# Antibody Fv design against a Sutterellaceae FeoA-like protein

Target, a ferrous iron transporter FeoA-like domain-containing protein from Sutterellaceae: MSETFTLDKAAIGNELEVVGVHAEGAPEDWEIWLEEIGFTAGEPCVVLQKAALGGDPIAVRIGVSTFALRLVEARCIEVRRRD

Starting Fv: VH: EVQLQESGPSLVKPSQTLSLTCSVTGDSVSSGHWSWIRKFPGNKLEYMGYIRKNGRTYYHPSLKSRISITRDTSKNQYYLQLNSVTTEDTATYYCARGTLEYWGQGTSVTVSS VL: DIVLTQSPATLSVTPGDSVSLSCRASQSVSFALHWYQQKSHESPRLLIKYASQSASGIPSRFSGSGSGTDFTLSINSVETEDFGMYFCQQIYQSPYTFGGGTKLEIK

Computed backbone of the complex, before any changes:
């Protein structure tokens, strides 16, 4: 099994799969809307770009949509490499 | 297509309990999350709370002591109960699904003696 | 609680005008902001979700922009059916809150 990590640590361009969303240390509401926008187990995602200063926010493709997530939000999303 | 329809009394006396039903078709109340919203005279909207697919509820802090949201998955309905109403609870009440793409028609409730 | 302040309170326009409605949050809500239209005697209708995404079936003249604390709903070439109330809502964290609304009315 591929090692899991949080989306805030992902390299640009790596093809990833969502494992789950965990809002430990963040508002529970973030689980709700992160899942609603597509971050559900098994969904493919990829980091497309990171902001020049500080790398925050990151542009993430999930399904057919692209979202700008702050690193604190992306930290809630557990992923693995797709291979 | 998802449809929601509110039902319940249009007139409630002060200090009584307001009970409303939302009947859902085209989706299951055991999936997603399901909300109650009300609109006061003067066009002010208030998000009252929701029930999630796992049965967990959220209530607006100002209502926490007197609100209850429950569901019956066998009837595909969910409910609002608001205790100890006052005339300030006079509003149009809406049920709505998830990201609020689907709303009921609304039911007008007047609290008056 | 996160307060959403909508401005202006009222916009008077002629059909064909292009307009922008503002929603300012008292703290960052990231992109977790929705826009609704409500015409007289109707339920609210979701127009824009997550700051900039058009909801299903919404005409392309409606668009949303912004993130963080400053959000804009734009209506390009207002049509007569567009008059009514417009509300923003944040769903970033509980309690979810609505703005006070902007009334779009015919000049």
């Amino acid at each position: 099994m591929s090692e899991t990590f949080t989306l805030d640590k992902a390299a640009i361009g790596n093809e990833l799969e969502v494992v789950g969303v965990h809002a430990e240390g963040a508002p529970e509401d973030w689980e709700i809307w992160l899942e609603e926008i597509g971050f559900t187990a098994g969904e493919p995602c990829v980091v497309l770009q990171k902001a020049a200063l500080g790398g925050d926010p990151i542009a993430v493709r999930i399904g057919v949509s692209t979202f700008a997530l702050r690193l604190v939000e992306a930290r809630c999303i557990e992923v693995r490499r797709r291979d | 297509e998802v449809q929601l329809q509110e039902s319940g009394p249009s007139l409630v006396k002060p200090s009584q309990t307001l009970s409303l039903t939302c009947s859902v078709t085209g989706d299951s109340v055991s999936s997603g999350h399901w909300s109650w919203i009300r609109k006061f005279p003067g066009n002010k909207l208030e998000y009252m709370g929701y029930i999630r697919k796992n049965g967990r509820t959220y209530y607006h802090p100002s209502l926490k002591s007197r609100i209850s949201i429950t569901r019956d998955t066998s009837k595909n309905q969910y409910y609002l109960q608001l205790n100890s109403v006052t005339t300030e609870d006079t509003a149009t009440y809406y049920c709505a699904r998830g990201t609020l793409e689907y709303w009921g028609q609304g039911t007008s409730v007047t609290v008056s003696s | 609680d996160i307060v959403l302040t909508q401005s202006p309170a009222t916009l008077s326009v002629t059909p064909g005008d292009s307009v922008s409605l503002s929603c300012r949050a008292s703290q960052s809500v990231s992109f977790a902001l929705h826009w609704y239209q409500q015409k007289s005697h109707e339920s609210p209708r979701l127009l824009i979700k997550y700051a900039s995404q058009s909801a299903s079936g919404i005409p392309s003249r409606f668009s949303g922009s912004g993130s963080g604390t400053d959000f804009t709903l734009s209506i390009n070439s207002v049509e007569t059916e567009d008059f009514g109330m417009y509300f923003c809502q944040q769903i970033y964290q509980s309690p979810y809150t609505f703005g006070g609304g902007t009334k779009l009315e015919i000049k």

The site centred on a target helix where acidic E28, D29, E31, E35 and E36 were interspersed with hydrophobic W30, I32, W33 and I37. Nearby lay a strand carrying F67, A68, L69 and R70, followed by helical E73. In the starting design, the heavy chain met target E28, I32 and E36, while the light chain covered D29 and the hydrophobic patch around W33.

All structures and outcomes here were computed, not measured, with each effect judged by how a predicted interface was rated. Binder residues are labelled heavy or light, and numbering is sequential along each chain. Each variant was built from and compared with the incumbent, the best design up to that point.

## 1. Heavy Y50S

Heavy Y50S came out behind the starting design in the prediction. The CDR-H2 tyrosine had rested against target I32, and with serine the complex could not be placed reliably. Serine was probably too small to cover that hydrophobic side chain.

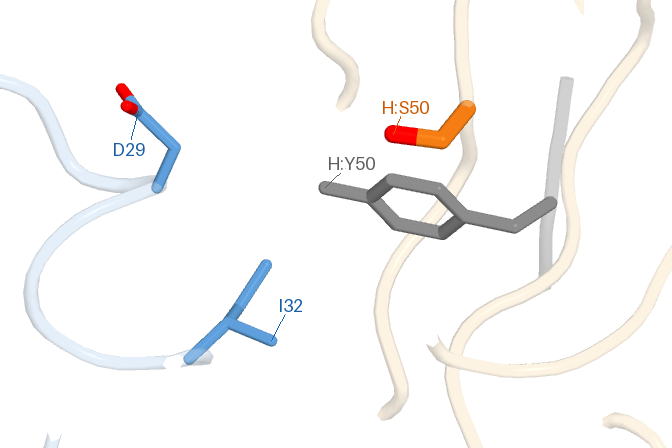
Heavy Y50S, with the old side chain in gray, the new one in orange, and target D29 and I32 in blue. These views use one predicted model apiece and draw its polar contacts as dashes; a bond that most other predictions lack is treated as absent in the text.

## 2. Light Y92V

The prediction put light Y92V behind the incumbent. In CDR-L3, the tyrosine had lain against target W30 and W33 and made backbone hydrogen bonds to them. Valine gave no dependable binding geometry, suggesting that a short, branched side chain could not stand in for the ring.

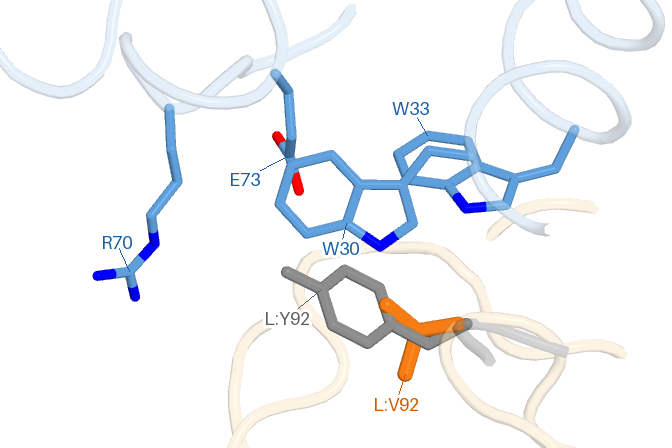
Light Y92V beside target W30, W33, R70 and E73.

## 3. Light F31Y

Light F31Y finished about level with the incumbent and was not kept. The CDR-L1 phenylalanine had sat among target W33, I37, F67 and L69. Tyrosine retained only F67 of these, but it touched A68 and hydrogen-bonded to its backbone. Elsewhere, light S30, Y50 and Q93 picked up target W33, E36 and P27, respectively. The gains appeared to offset the lost hydrophobic contact.

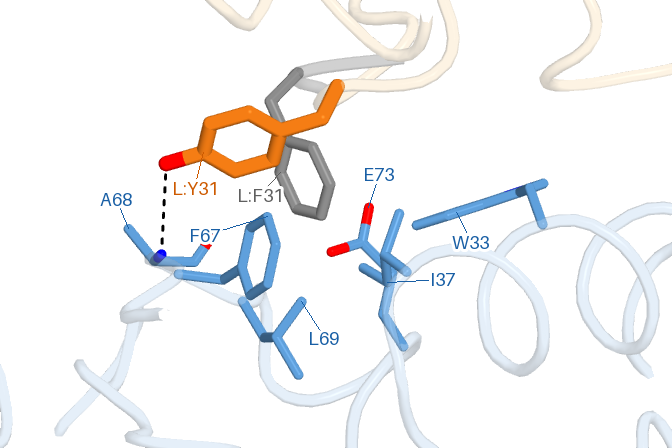
Light F31Y among target W33, I37, F67, A68 and L69.

## 4. Light Y50L

With light Y50L, the design fell behind in the prediction. The CDR-L2 tyrosine had contacted target I37, whereas the leucine variant had no reliable placement. Hydrophobic character alone seemed insufficient here.

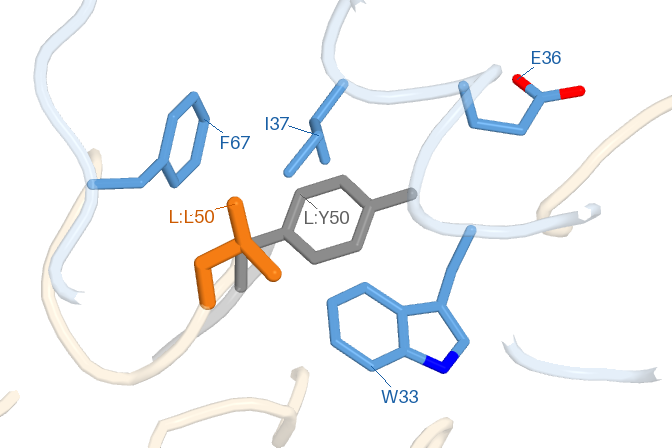
Light Y50L, laid onto the earlier design's pose, with target W33, E36, I37 and F67.

## 5. Light Y50M

Light Y50M also trailed the incumbent. Flexible methionine might have adapted to target I37 in place of the tyrosine, but the modelled complex was too uncertain to read. A flat, rigid ring may have mattered more than adaptability.

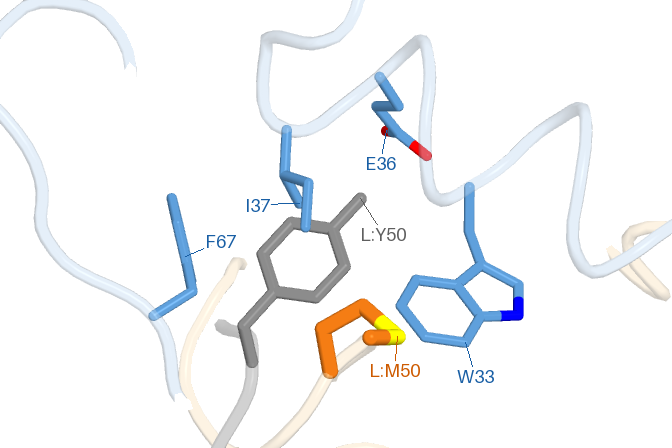
Light Y50M near target W33, E36, I37 and F67.

## 6. Light Y96W

Light Y96W came out ahead in the prediction and became the incumbent. Like the tyrosine before it, the CDR-L3 tryptophan hydrogen-bonded to target D29, but its packing shifted from D29 to I32. An indole can donate a hydrogen bond while offering a broad face to a hydrophobic neighbour. That plausibly outweighed the loss of the salt bridge between heavy R52 and target E28.

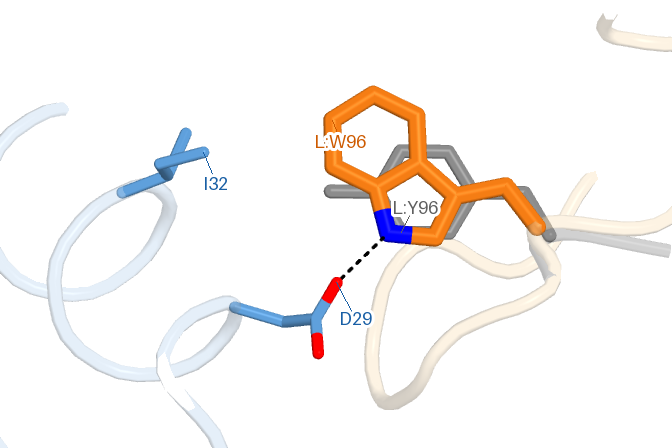
Light Y96W with target D29 and I32.

## 7. Light Y50I

Light Y50I landed behind the new incumbent. By then the tyrosine lay against target W33, E36 and I37, and isoleucine left the complex without a trustworthy arrangement. As with leucine and methionine, an aliphatic side chain apparently could not replace the ring.

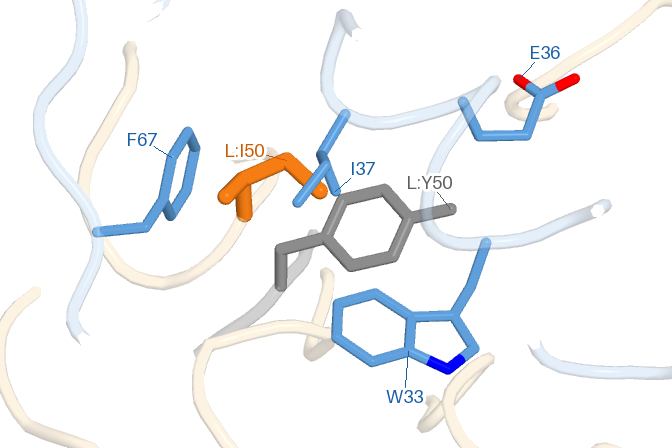
Light Y50I alongside target W33, E36, I37 and F67.

## 8. Heavy E101L

Heavy E101L moved far ahead in the prediction and was carried forward. The CDR-H3 glutamate had made no consistent target contact, while leucine settled against target E36. Heavy R52 regained its salt bridge to target E28, heavy K53 formed one to target E35, and heavy T99 added a backbone hydrogen bond to target E36. Removing a negative charge beside this acidic helix probably relieved repulsion and let the heavy loops seat better.

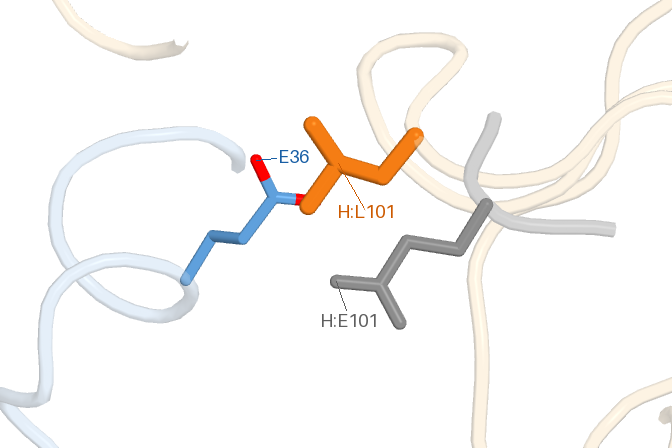
Heavy E101L next to target E36.

## 9. Heavy R52Y

Heavy R52Y dropped far behind the incumbent. The CDR-H2 arginine had formed salt bridges with target E28 and E31, and tyrosine offered only contact with I32. Charge pairing was evidently worth more at this position than extra hydrophobic cover.

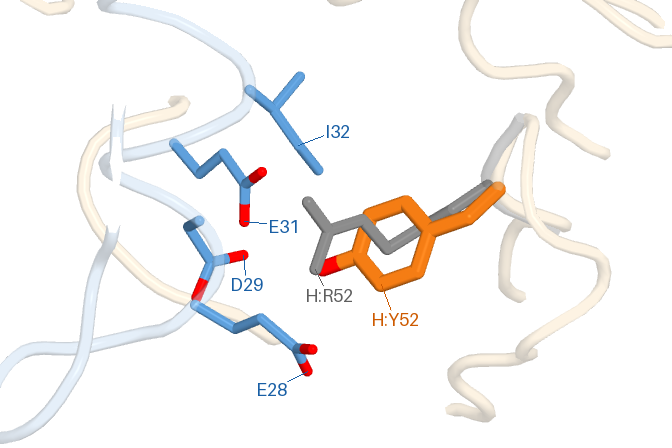
Heavy R52Y with target E28, D29, E31 and I32.

## 10. Light Y50H

The prediction placed light Y50H far behind. Tyrosine had covered target W33 and I37 and hydrogen-bonded to E36. Histidine still touched E36 and I37, but lacked that bond and the W33 contact.

Light A32 gained contact with target W33 and light Q53 bonded to target S65. However, heavy K53 and L101 lost target E35 and E36, respectively, and light Y92 lost its backbone bond to target W33. The smaller ring seemed unable to support the same fit.

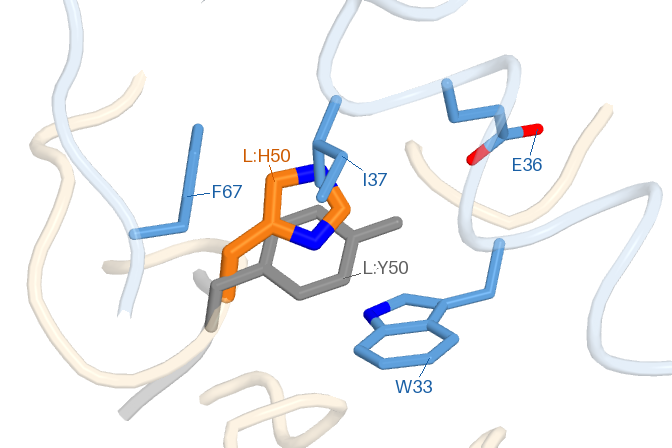
Light Y50H beside target W33, E36, I37 and F67.

## 11. Light Y92V

Light Y92V, repeated on the current incumbent, came out far behind. The tyrosine now hydrogen-bonded to target R70 and E73 in addition to engaging W30 and W33. Valine preserved only the backbone bond to W30, which suggested that tyrosine's ring and polar tip were both useful.

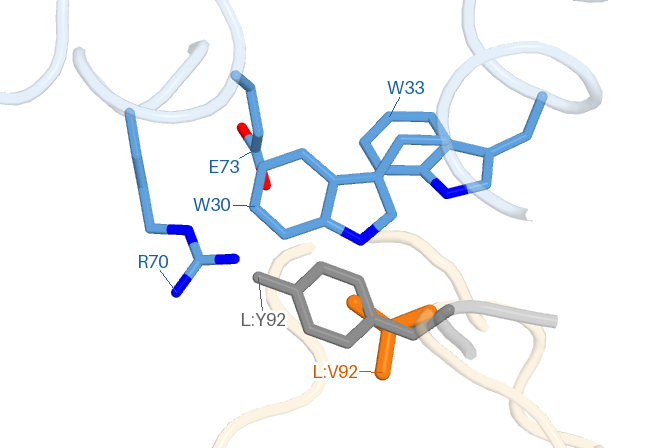
Light Y92V near target W30, W33, R70 and E73.

## 12. Light S30N

Light S30N pulled ahead in the prediction and was retained. The CDR-L1 serine had only grazed target E73. Asparagine hydrogen-bonded to E73 and to the backbone of A68, its longer amide apparently reaching partners that the hydroxyl could not.

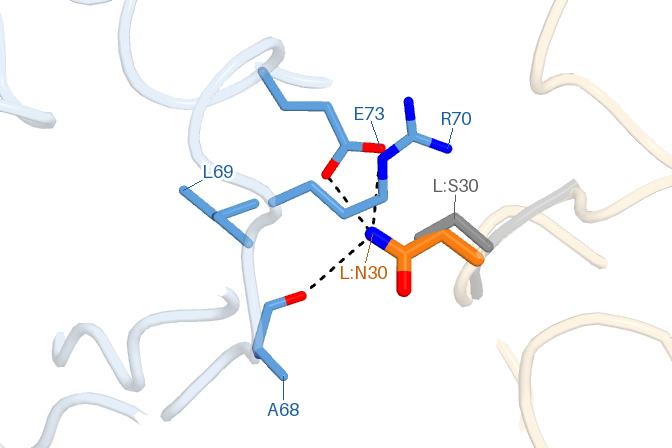
Light S30N with target A68, L69, R70 and E73.

## 13. Light N30V

Light N30V left the design behind the incumbent. Valine leaned on target R70, but its side chain could not reproduce the hydrogen bonds to A68 and E73. Together with the serine result, this pointed to a need for polarity as well as reach.

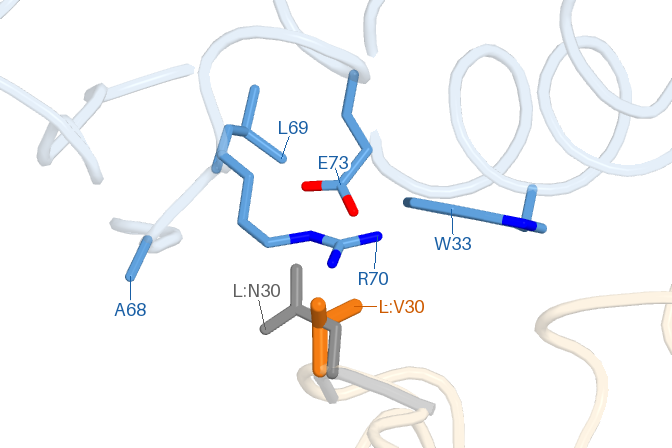
Light N30V among target W33, A68, L69, R70 and E73.

## 14. Heavy T99L

Heavy T99L finished far behind in the prediction. The CDR-H3 threonine had contacted target W33 and E36, holding E36 through backbone and side-chain hydrogen bonds. Leucine added contact with target I32 but gave up those bonds. Heavy L101 also lost target E36, and light Y50 lost its contact with target W33 and its bond to E36. The bulkier, nonpolar side chain probably disrupted the network around that glutamate.

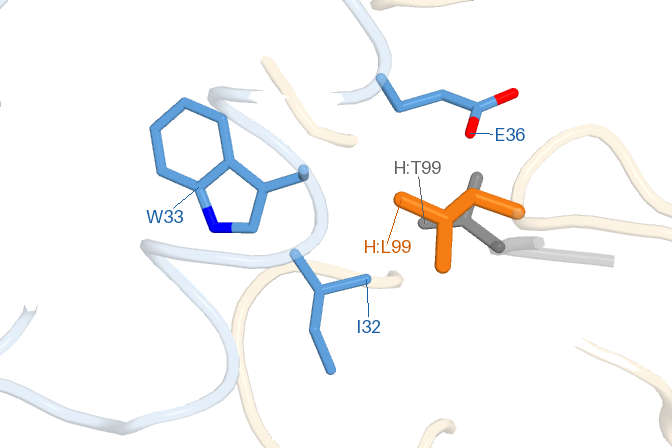
Heavy T99L beside target I32, W33 and E36.

## 15. Heavy H33V/light A32P/light I91P

The combination heavy H33V/light A32P/light I91P came out ahead, and all three mutations were kept. In CDR-H1, heavy V33 touched target I32 as histidine had. Light P32 met target W33, where alanine had made no lasting contact. Light P91 only brushed target D29 and W33, relinquishing isoleucine's closer contact with W33. Heavy R52 also gained packing against target E28 and I32.

The prolines may have stiffened their loops in a suitable shape, but no mutation was tested alone, so none could be credited.

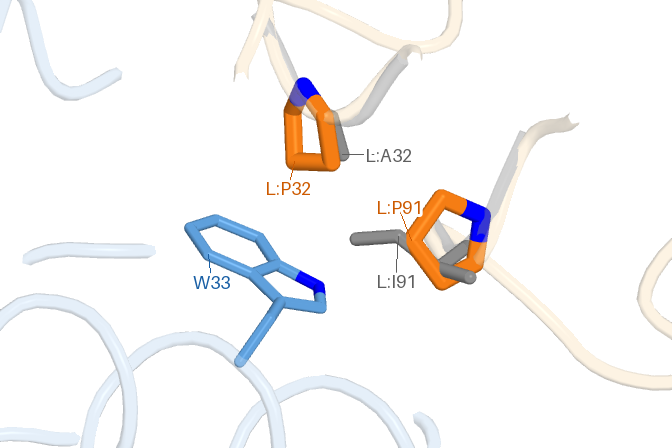
Light I91P and light A32P around target W33.

## 16. Heavy L101I

Heavy L101I roughly tied with the incumbent, so leucine stayed. Either isomer rested against target E36. The position seemed indifferent to this change in branching, consistent with the earlier gain arising partly from charge removal.

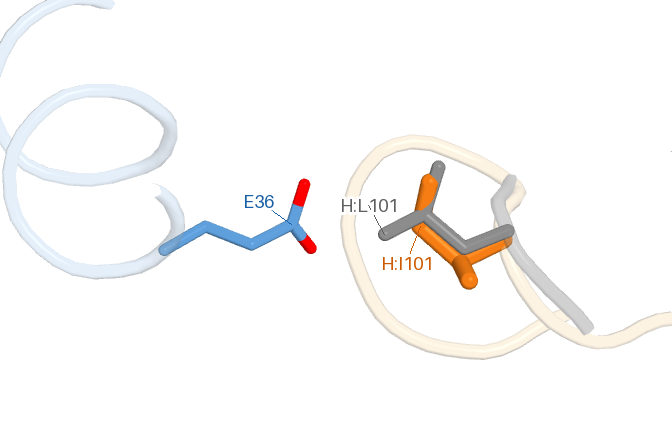
Heavy L101I next to target E36.

## 17. Heavy L101I/light Y50N/light P91T

Heavy L101I/light Y50N/light P91T fell far behind in the prediction. Heavy I101 no longer held target E36. Light N50 merely skimmed target I37 and F67, losing tyrosine's packing and its bond to E36, while light T91 stayed marginal at target W33. Light Q53 gained a bond to target S65, but heavy R52 lost packing against target E28, and heavy T99 lost target W33 and its backbone bond to E36.

Earlier variants made light Y50N the likeliest cause, although this combination could not isolate it.

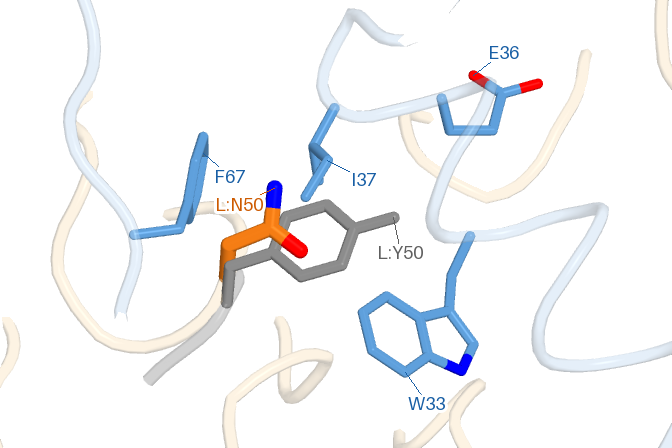
Light Y50N with target W33, E36, I37 and F67.

## The final design

The best design was variant 15, carrying heavy H33V/E101L and light S30N/A32P/I91P/Y96W. It came out far ahead of the start, with a confidently predicted interface.

Final Fv: VH: EVQLQESGPSLVKPSQTLSLTCSVTGDSVSSGVWSWIRKFPGNKLEYMGYIRKNGRTYYHPSLKSRISITRDTSKNQYYLQLNSVTTEDTATYYCARGTLLYWGQGTSVTVSS VL: DIVLTQSPATLSVTPGDSVSLSCRASQSVNFPLHWYQQKSHESPRLLIKYASQSASGIPSRFSGSGSGTDFTLSINSVETEDFGMYFCQQPYQSPWTFGGGTKLEIK

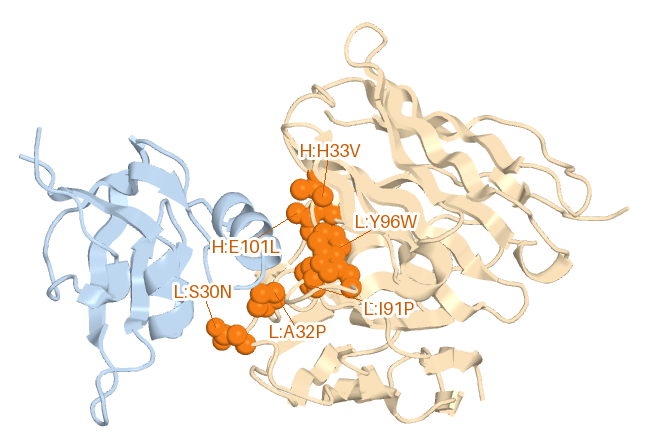
The whole final complex, with the target in pale blue, the binder in pale orange, and side chains that differ from the start as orange spheres.

## What the target wanted from a binder

Along the acidic helix, the predictions favored positive charge, with heavy R52, K53 and R56 pairing with target E28, E31 and E35. Around target E36, they favored a small hydrogen-bonding residue at heavy 99 and an uncharged aliphatic one at heavy 101.

Aromatic side chains carried the hydrophobic contacts: heavy Y50 and light W96 at target I32, and light F31, Y50 and Y92 around target W33. Hydrogen bonds from light S94 and W96 to target D29, and from light N30 to target A68 and E73, secured the edges. Heavy V33 with light P32 and P91 was favored as a set.

The predictions argued against shrinking the tyrosines at heavy 50, light 50 or light 92, leaving an acid at heavy 101, or trading the polar interactions of heavy R52, heavy T99 or light N30 for hydrophobic contact.